Designing a minibinder against a putative bacterial acyl-CoA thioester hydrolase

Target sequence: MTSITLRFLAEPSTVNFGGKVHGGTVMKWIDEAGYACATTWSKRYCVTVFIGSIRFHHPIMIGDLVEVDARLAYTGTSSMNIVVEVRSGDMKGGEMQKTAECLIVFVSVDSHGRPLPVSAYTPGTPEEAVLAERVRVHLTASRAASGQS

Starting binder: QEEFFRIASEIFIRAFLELLKENGDDGELVLSKDNLDKFIEIAEKLFEEYIKKNGSEDSEERVEFLRRHAEKIVKIIKEFFSDDFDFDFDAQQ

Structure prediction before any mutation:
């Protein structure tokens, strides 16, 4: 399994000022979806080691349907590079809009916190291969340069 | 044990968000070599606060376990930004 999608309604408990979901909550959802994706792939404990390419497009309102789609795009020896897309919208006829997107990296670890190898991910379609290459290039640039968005 | 790794992830997210607030603009921060030292400083502070809040009820063994795991996680994060961390590890070496 290379992807996980979480779906839920934005609850009142997730909001801050003004009745809008706070960006910190969105980041928690991104991490949770990514973690589920990473642990499903590796069957091991995983730790977050990098967040990059985070963009927030618009606020999420109380009662919106939220979809958090985490997909494994690229693997290193012990790392899993996961693209997360957050979508939201009013169920009554509004379109689901991309409200955030993020690249997040997890490393598989043993019970002592030592990195463990993961199974190599091989893209199964041309679209998956394009995504894998795009992620690989983006990560290389992000690690080499400061402030890459 | 799994619980502890989730706590580390929560601290990672909180540290990242604090770093974002210091920049003053939402949604534009990228974790990088330039802000890594500051990020680690914030993360370690948040981790010590977590231990302090829970340490009066926790055994010395649990506190030491948490500290060892936090140190290993910090090491992995630092190694991710090192020149030796290699994205082509999928060569199965």
């Amino acid at each position: 399994m290379t992807s996980i999608t979480l779906r839920f309604l934005a609850e009142p408990s997730t909001v801050n000022f003004g009745g809008k979901v706070h960006g910190g909550t969105v980041m928690k959802w991104i991490d949770e979806a990514g973690y589920a994706c990473a642990t499903t792939w590796s069957k091991r404990y995983c730790v977050t080691v990098f967040i990059g390419s985070i963009r927030f497009h618009h606020p999420i309102m109380i009662g919106d349907l939220v979809e958090v789609d985490a997909r494994l795009a690229y693997t290193g020896t012990s790392s899993m590079n996961i693209v997360v897309e957050v979508r939201s919208g009013d169920m009554k006829g509004g379109e689901m809009q991309k409200t955030a997107e993020c690249l997040i990296v997890f490393v598989s670890v043993d019970s002592h916190g030592r990195p463990l190898p993961v199974s190599a991910y091989t893209p199964g379609t041309p679209e998956e291969a394009v995504l894998a290459e795009r992620v690989r290039v983006h990560l290389t640039a992000s690690r080499a340069a400061s402030g890459q968005s | 044990q799994e619980e502890f790794f989730r706590i580390a992830s929560e601290i990672f997210i909180r540290a990242f968000l604090e770093l974002l607030k210091e920049n003053g603009d939402d949604g534009e921060l990228v974790l990088s070599k330039d802000n890594l030292d500051k990020f680690i400083e914030i993360a370690e502070k948040l981790f010590e606060e977590y231990i302090k809040k829970n340490g009066s009820e926790d055994s010395e063994e649990r506190v030491e376990f948490l500290r060892r795991h936090a140190e290993k996680i910090v090491k992995i994060i630092k190694e991710f930004f090192s020149d030796d961390f290699d994205f082509d590890f999928d060569a199965q070496q």

All structures and binding effects here are model predictions, and experiments might show otherwise.

1. Lys33Tyr, Ile76Val and Phe80Tyr alter a loop residue grazing target Arg143 and helix 3 residues contacting target Val107/Pro115 and Val49/Phe50/Val105/Arg143, respectively. The modelled variant is seemingly a weaker binder than the start. Tyr33 reaches target Ser146 and Tyr80 keeps its partners, but Val76 trades Pro115 for Val109. Lost hydrogen bonds from binder His69 and Lys72 may contribute.

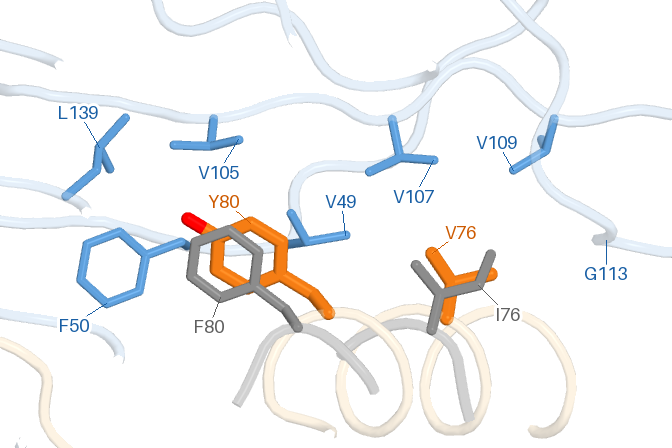
Phe80Tyr and Ile76Val near target Val49, Phe50 and Val107, with old side chains gray, new ones orange and target residues blue. In every panel, a dashed line is a polar contact in that particular model; the text follows the consensus of the predictions, so the two can differ.

2. Phe80Ile comes with Phe87Ile and Asp88Glu, at loop positions touching target Tyr74 and, for Phe87, Leu139 and Arg143. Introducing them is predicted to lower binding. Glu88 gains a backbone hydrogen bond, but Ile80 retains only target Val49 and both isoleucines lose Arg143, probably lacking the rings' reach.

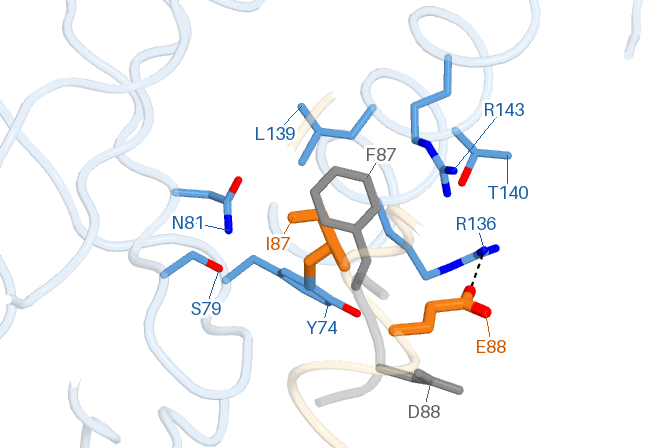
Phe87Ile and Asp88Glu near target Tyr74, Leu139 and Arg143.

3. Ile13Tyr replaces a helix 1 contact with target Met27 and Asp31, alongside Phe80Gln. The predicted affinity trails the incumbent's. Tyr13 adds target Lys28 and new backbone bonds form elsewhere, but polar Gln80 holds only Val49, likely a poor trade on this hydrophobic strand surface.

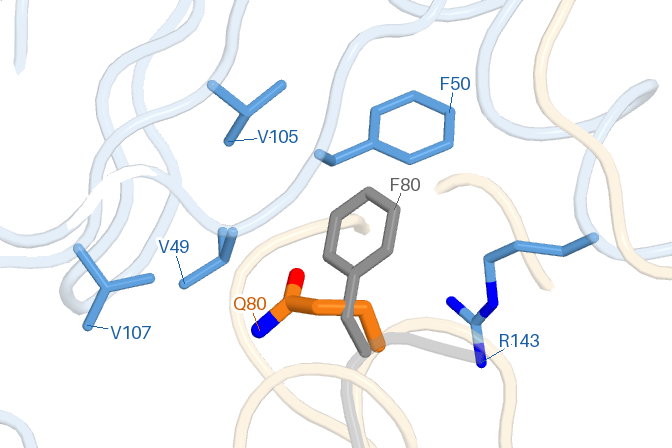
Phe80Gln near target Val49, Phe50 and Val105.

4. Arg6Phe and Ser9Gln change helix 1 residues that lie against target Tyr35 and hydrogen-bond to target Thr48, respectively, and Phe80Ile joins them. The variant is seemingly a weaker binder in the model. No reliable pose emerges, so contacts cannot explain why.

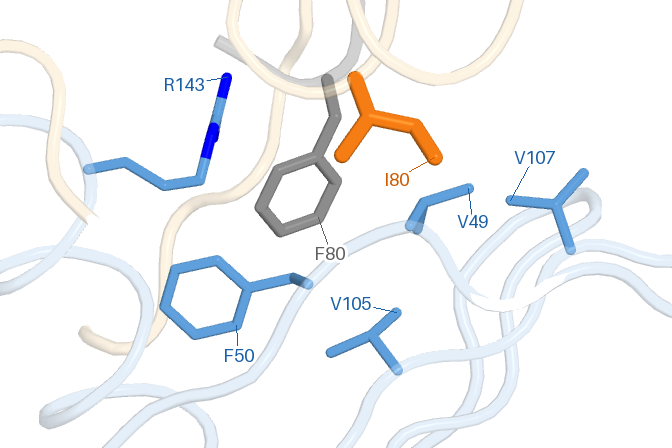
Phe80Ile near target Val49 and Phe50, with the variant superposed on the earlier pose.

5. Leu17Lys, Phe80Lys and Phe89Ile alter residues resting on target Gly24/Met27, the Val49/Phe50 patch and Thr77, respectively. Introducing them is predicted to lower binding sharply. The binder's placement becomes uncertain, perhaps because lysines are costly to bury at hydrophobic sites.

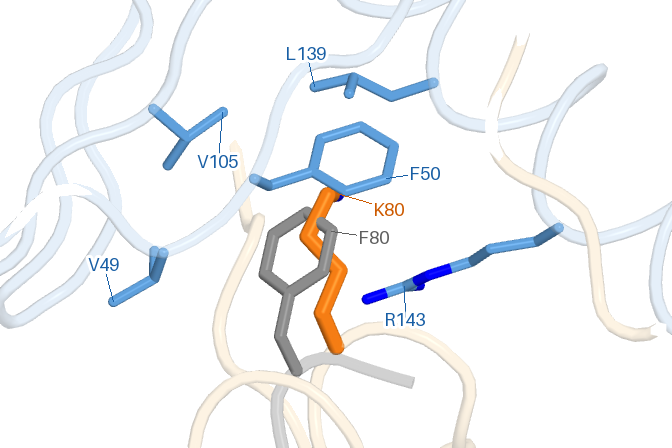
Phe80Lys near target Val49, Phe50 and Leu139.

6. Phe85Tyr and Phe89Lys change loop rings lying against target Arg143 and Thr77. The predicted affinity roughly equals the incumbent's, so neither is kept. Tyr85 hydrogen-bonds to target Ser79 and binder Asp88 pairs with target Arg136, possibly offsetting lost packing on Arg143 and Thr77.

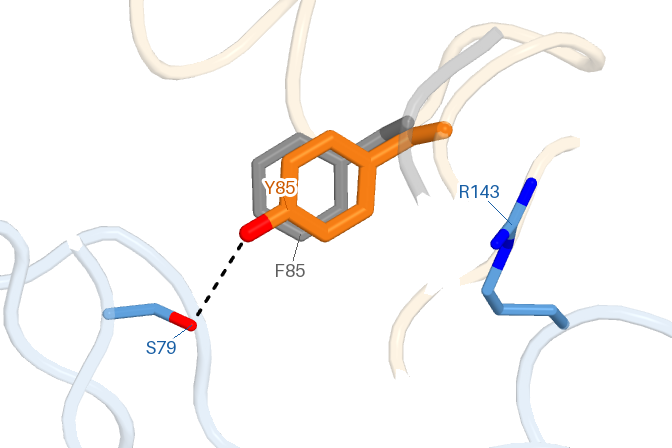
Phe85Tyr beside target Ser79 and Arg143.

7. Glu2Ala and Phe81Val shrink residues touching target Tyr45 and Phe50, together with Phe89Lys. The modelled variant is seemingly no different as a binder and is set aside. Ala2 and Val81 keep their partners while Lys89 only skims target Thr77, suggesting that these positions can spare some bulk.

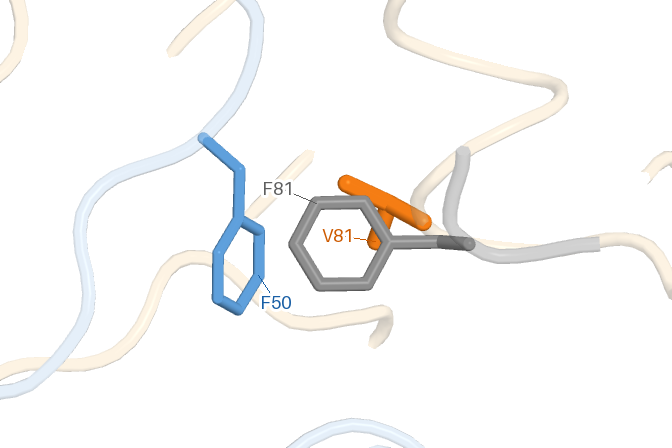
Phe81Val against target Phe50.

8. Gln1Ser, Leu20Trp and Gly27Lys alter peripheral residues: Gln1 brushes target Tyr45 and Ser111, Leu20 has no consistent partner, and Gly27 grazes target Ile54. Introducing them is predicted to raise binding, and this becomes the incumbent. Trp20 reaches target Phe56, while Ser1 and Lys27 touch little. Binder Phe5 gains target Ser111 and binder Asp86 engages target Gly76 and Thr77, so the benefit may be partly indirect.

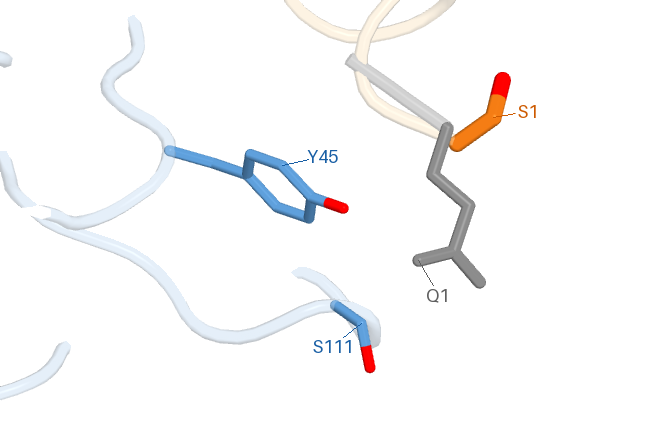
Gln1Ser near target Tyr45 and Ser111.

9. Leu29Met changes a residue skimming target Gly52 to Ile54, while His69Asn and Lys72Arg change helix 3 residues bonded to the backbone of target Ser111 and His112. The predicted affinity exceeds the incumbent's, and all three carry forward. Met29 touches little, Asn69 packs against target His112, and Arg72 keeps its bond while spreading across His112, Gly113 and Arg114. That coverage may outweigh the like charge of Arg114 and the loss of binder Trp20's contact.

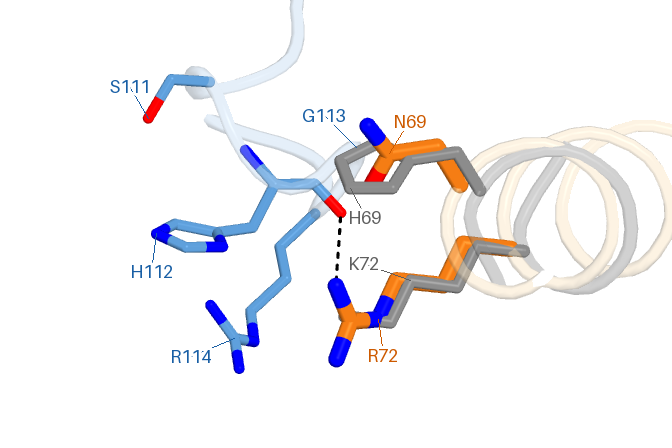
Lys72Arg and His69Asn along target Ser111 to Arg114.

10. Ser9Asn and Phe16Tyr alter helix 1, where Ser9 bonds to target Thr48 and Phe16 touches target Met27 and Ile51. The modelled variant is seemingly a stronger binder and becomes the incumbent. Tyr16 keeps only Met27, whereas Asn9 retains the Thr48 bond, adds bonds to the backbone of target Cys46 and Thr48, and touches Val47. An amide both donates and accepts hydrogen bonds, plausibly suiting this strand, though the mutations are not tested separately.

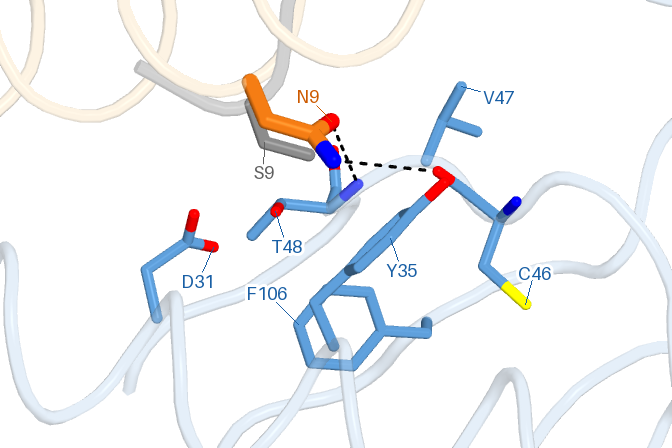
Ser9Asn beside target Cys46, Val47 and Thr48.

11. Ile77Ala shortens a helix 3 residue resting on target Val49, and Asp88Leu replaces one with no regular partner. Introducing them is predicted to lower binding. Leu88 makes a backbone bond to target Ser79, but Ala77 loses Val49, probably leaving a gap in the hydrophobic packing.

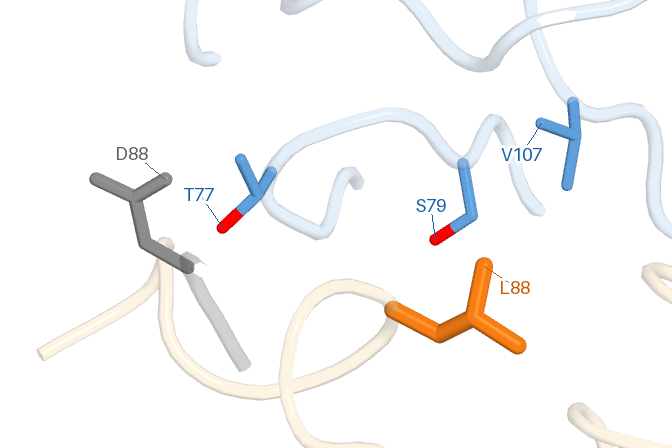
Asp88Leu near target Thr77 and Ser79, with the old binder superposed on the new pose.

12. Glu28Asp, Met29Ala and Phe85Asn change loop residues that respectively pair with target Arg55, graze Ser53, and touch Ser79, Val107 and Arg143. The predicted affinity about equals that of the incumbent, which stays. Asp28 swaps the salt bridge for a backbone bond to target Ser53, Ala29 still grazes it, and Asn85 disengages, so these loop contacts look dispensable.

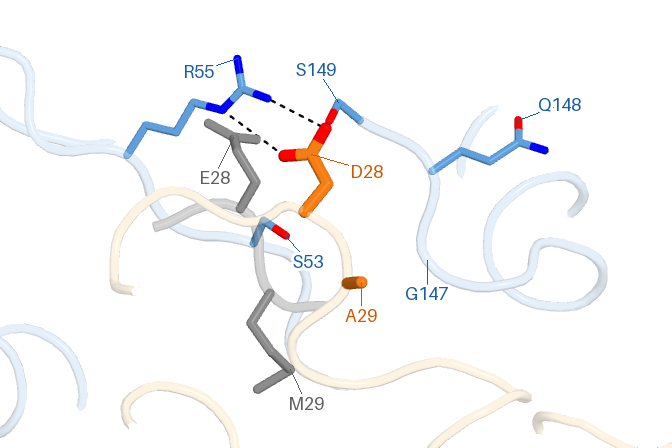
Glu28Asp and Met29Ala near target Ser53 and Arg55.

13. Phe5Arg, Phe65Trp and Ile76Gln replace residues contacting target Tyr45/Val47/Val109, His112 and Val49/Val107/Pro115, respectively. The modelled variant is seemingly a much weaker binder. The binder shifts: Arg5 pairs with target Asp31, Trp65 loses contact, Gln76 keeps only Val107, and binder Asn9 loses target Cys46. A new salt bridge apparently cannot replace hydrophobic anchoring.

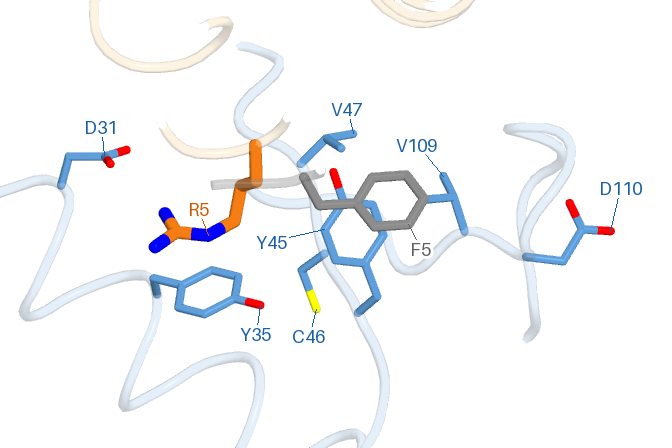
Phe5Arg among target Asp31, Tyr35, Tyr45 and Val47.

14. Leu17Gly, Ile77Ala and Phe81Val trim residues touching target Gly24, Val49 and Phe50, respectively. Introducing them is predicted to lower binding greatly. Val81 keeps Phe50, but Gly17 and Ala77 hardly reach the target. Since Val81 was tolerated in variant 7, the other truncations are likelier causes, and glycine may also destabilize helix 1.

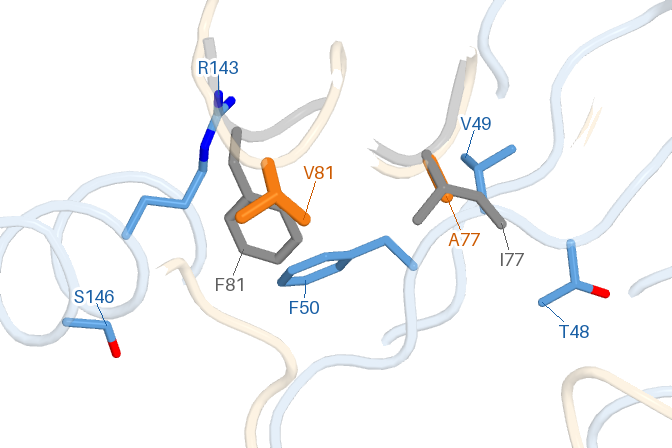
Phe81Val and Ile77Ala near target Val49 and Phe50.

15. Glu2Asp and Phe5Tyr alter neighbors of target Tyr45, and Val30Ile changes a contact with target Ser53. The predicted affinity trails the incumbent's. Asp2 keeps Tyr45, Ile30 moves to target Phe50, and Tyr5 bonds to the backbone of target Asp110, Ser111 and Gly113. Binder Ile76 and Phe80 lose target Val49 and Leu139, however, which may outweigh those bonds.

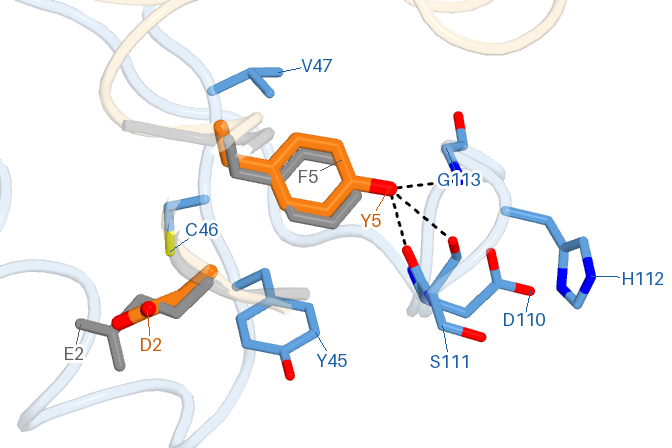
Phe5Tyr and Glu2Asp near target Tyr45, Asp110 and Ser111.

16. Lys33Tyr, Asn69Ser and Phe80Ile change residues contacting target Ser146, Ser111/His112 and Phe50/Val105/Leu139/Arg143, respectively. The modelled variant is seemingly a far weaker binder. The pose moves, and although Tyr33 keeps Ser146, Ser69 disengages and Ile80 touches only target Val49 and Val107. Loosening helix 3 at separate points probably explains the drop.

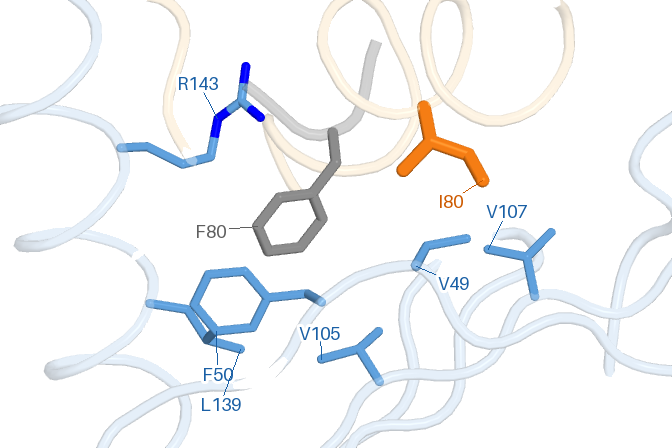
Phe80Ile near target Val49, Phe50 and Val107.

17. Phe12Leu replaces a ring spanning target Thr48 to Ile51, Ile73Phe enlarges a contact with target Val47, and Asp86Tyr replaces a residue hydrogen-bonded to target Thr77, Ser78 and Ser79. Introducing them is predicted to lower binding steeply. Phe73 keeps Val47, but Leu12 and Tyr86 make only glancing contact. Leucine likely covers too little strand, and tyrosine cannot reproduce the compact carboxylate's bonds.

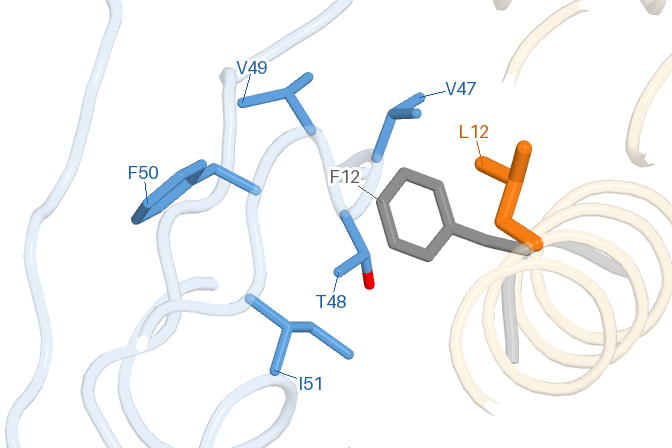
Phe12Leu beside target Val47 to Ile51.

18. Phe65Ile, Ile76Thr and Phe80Pro alter helix 3 residues packed against target His112, Val49/Val107/Pro115 and the Phe50/Arg143 patch, respectively. The predicted affinity falls far below the incumbent's. Ile65 detaches, Thr76 only brushes Val49, and Pro80 retains just its backbone bond. Binder Asn69 and Arg72 also lose their bonds, perhaps because lost packing and a helix-disrupting proline unseat the helix.

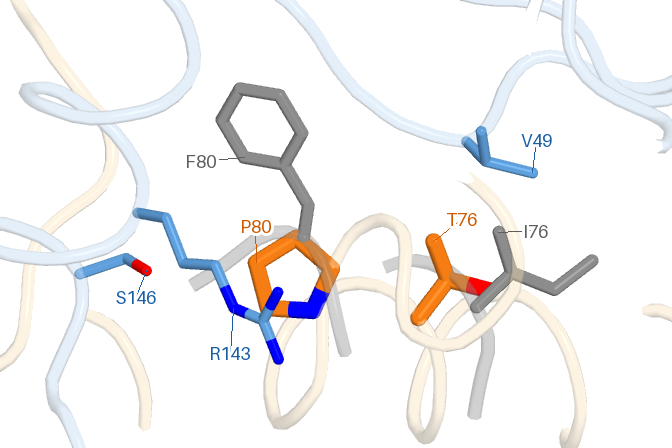
Ile76Thr and Phe80Pro near target Val49 and Arg143, with the old binder superposed on the new pose.

The best design is variant 10, which also carries the mutations of variants 8 and 9. It has a confidently modelled interface and is predicted to bind far better than the start.

Final binder: SEEFFRIANEIFIRAYLELWKENGDDKEMVLSKDNLDKFIEIAEKLFEEYIKKNGSEDSEERVEFLRRNAERIVKIIKEFFSDDFDFDFDAQQ

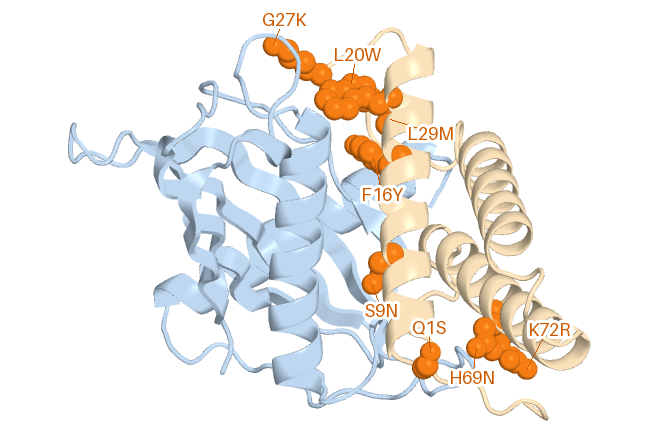
The final complex, with the target pale blue, the binder pale orange and side chains changed from the start as orange spheres.

The predictions favor hydrophobic coverage of the target's Val47 to Ile51 strand and its surroundings: phenylalanine at binder positions 5, 12 and 80, isoleucine at 76 and 77, and leucine at 17 against the nearby target helix. Around that core, they favor polar groups that reach target backbone, namely Asn9 at Cys46 and Thr48, Asn69 and Arg72 at Ser111 and His112, and Asp86 at Thr77 to Ser79. Binder positions 2, 28, 29, 81, 85 and 89 appear more forgiving.

They disfavor shrinking the core residues, making them polar or charged, or putting glycine or proline into the contact helices. Every variant replacing binder Phe80 fares worse, even with tyrosine. Because mutations always come in groups, these preferences for individual positions remain inferences.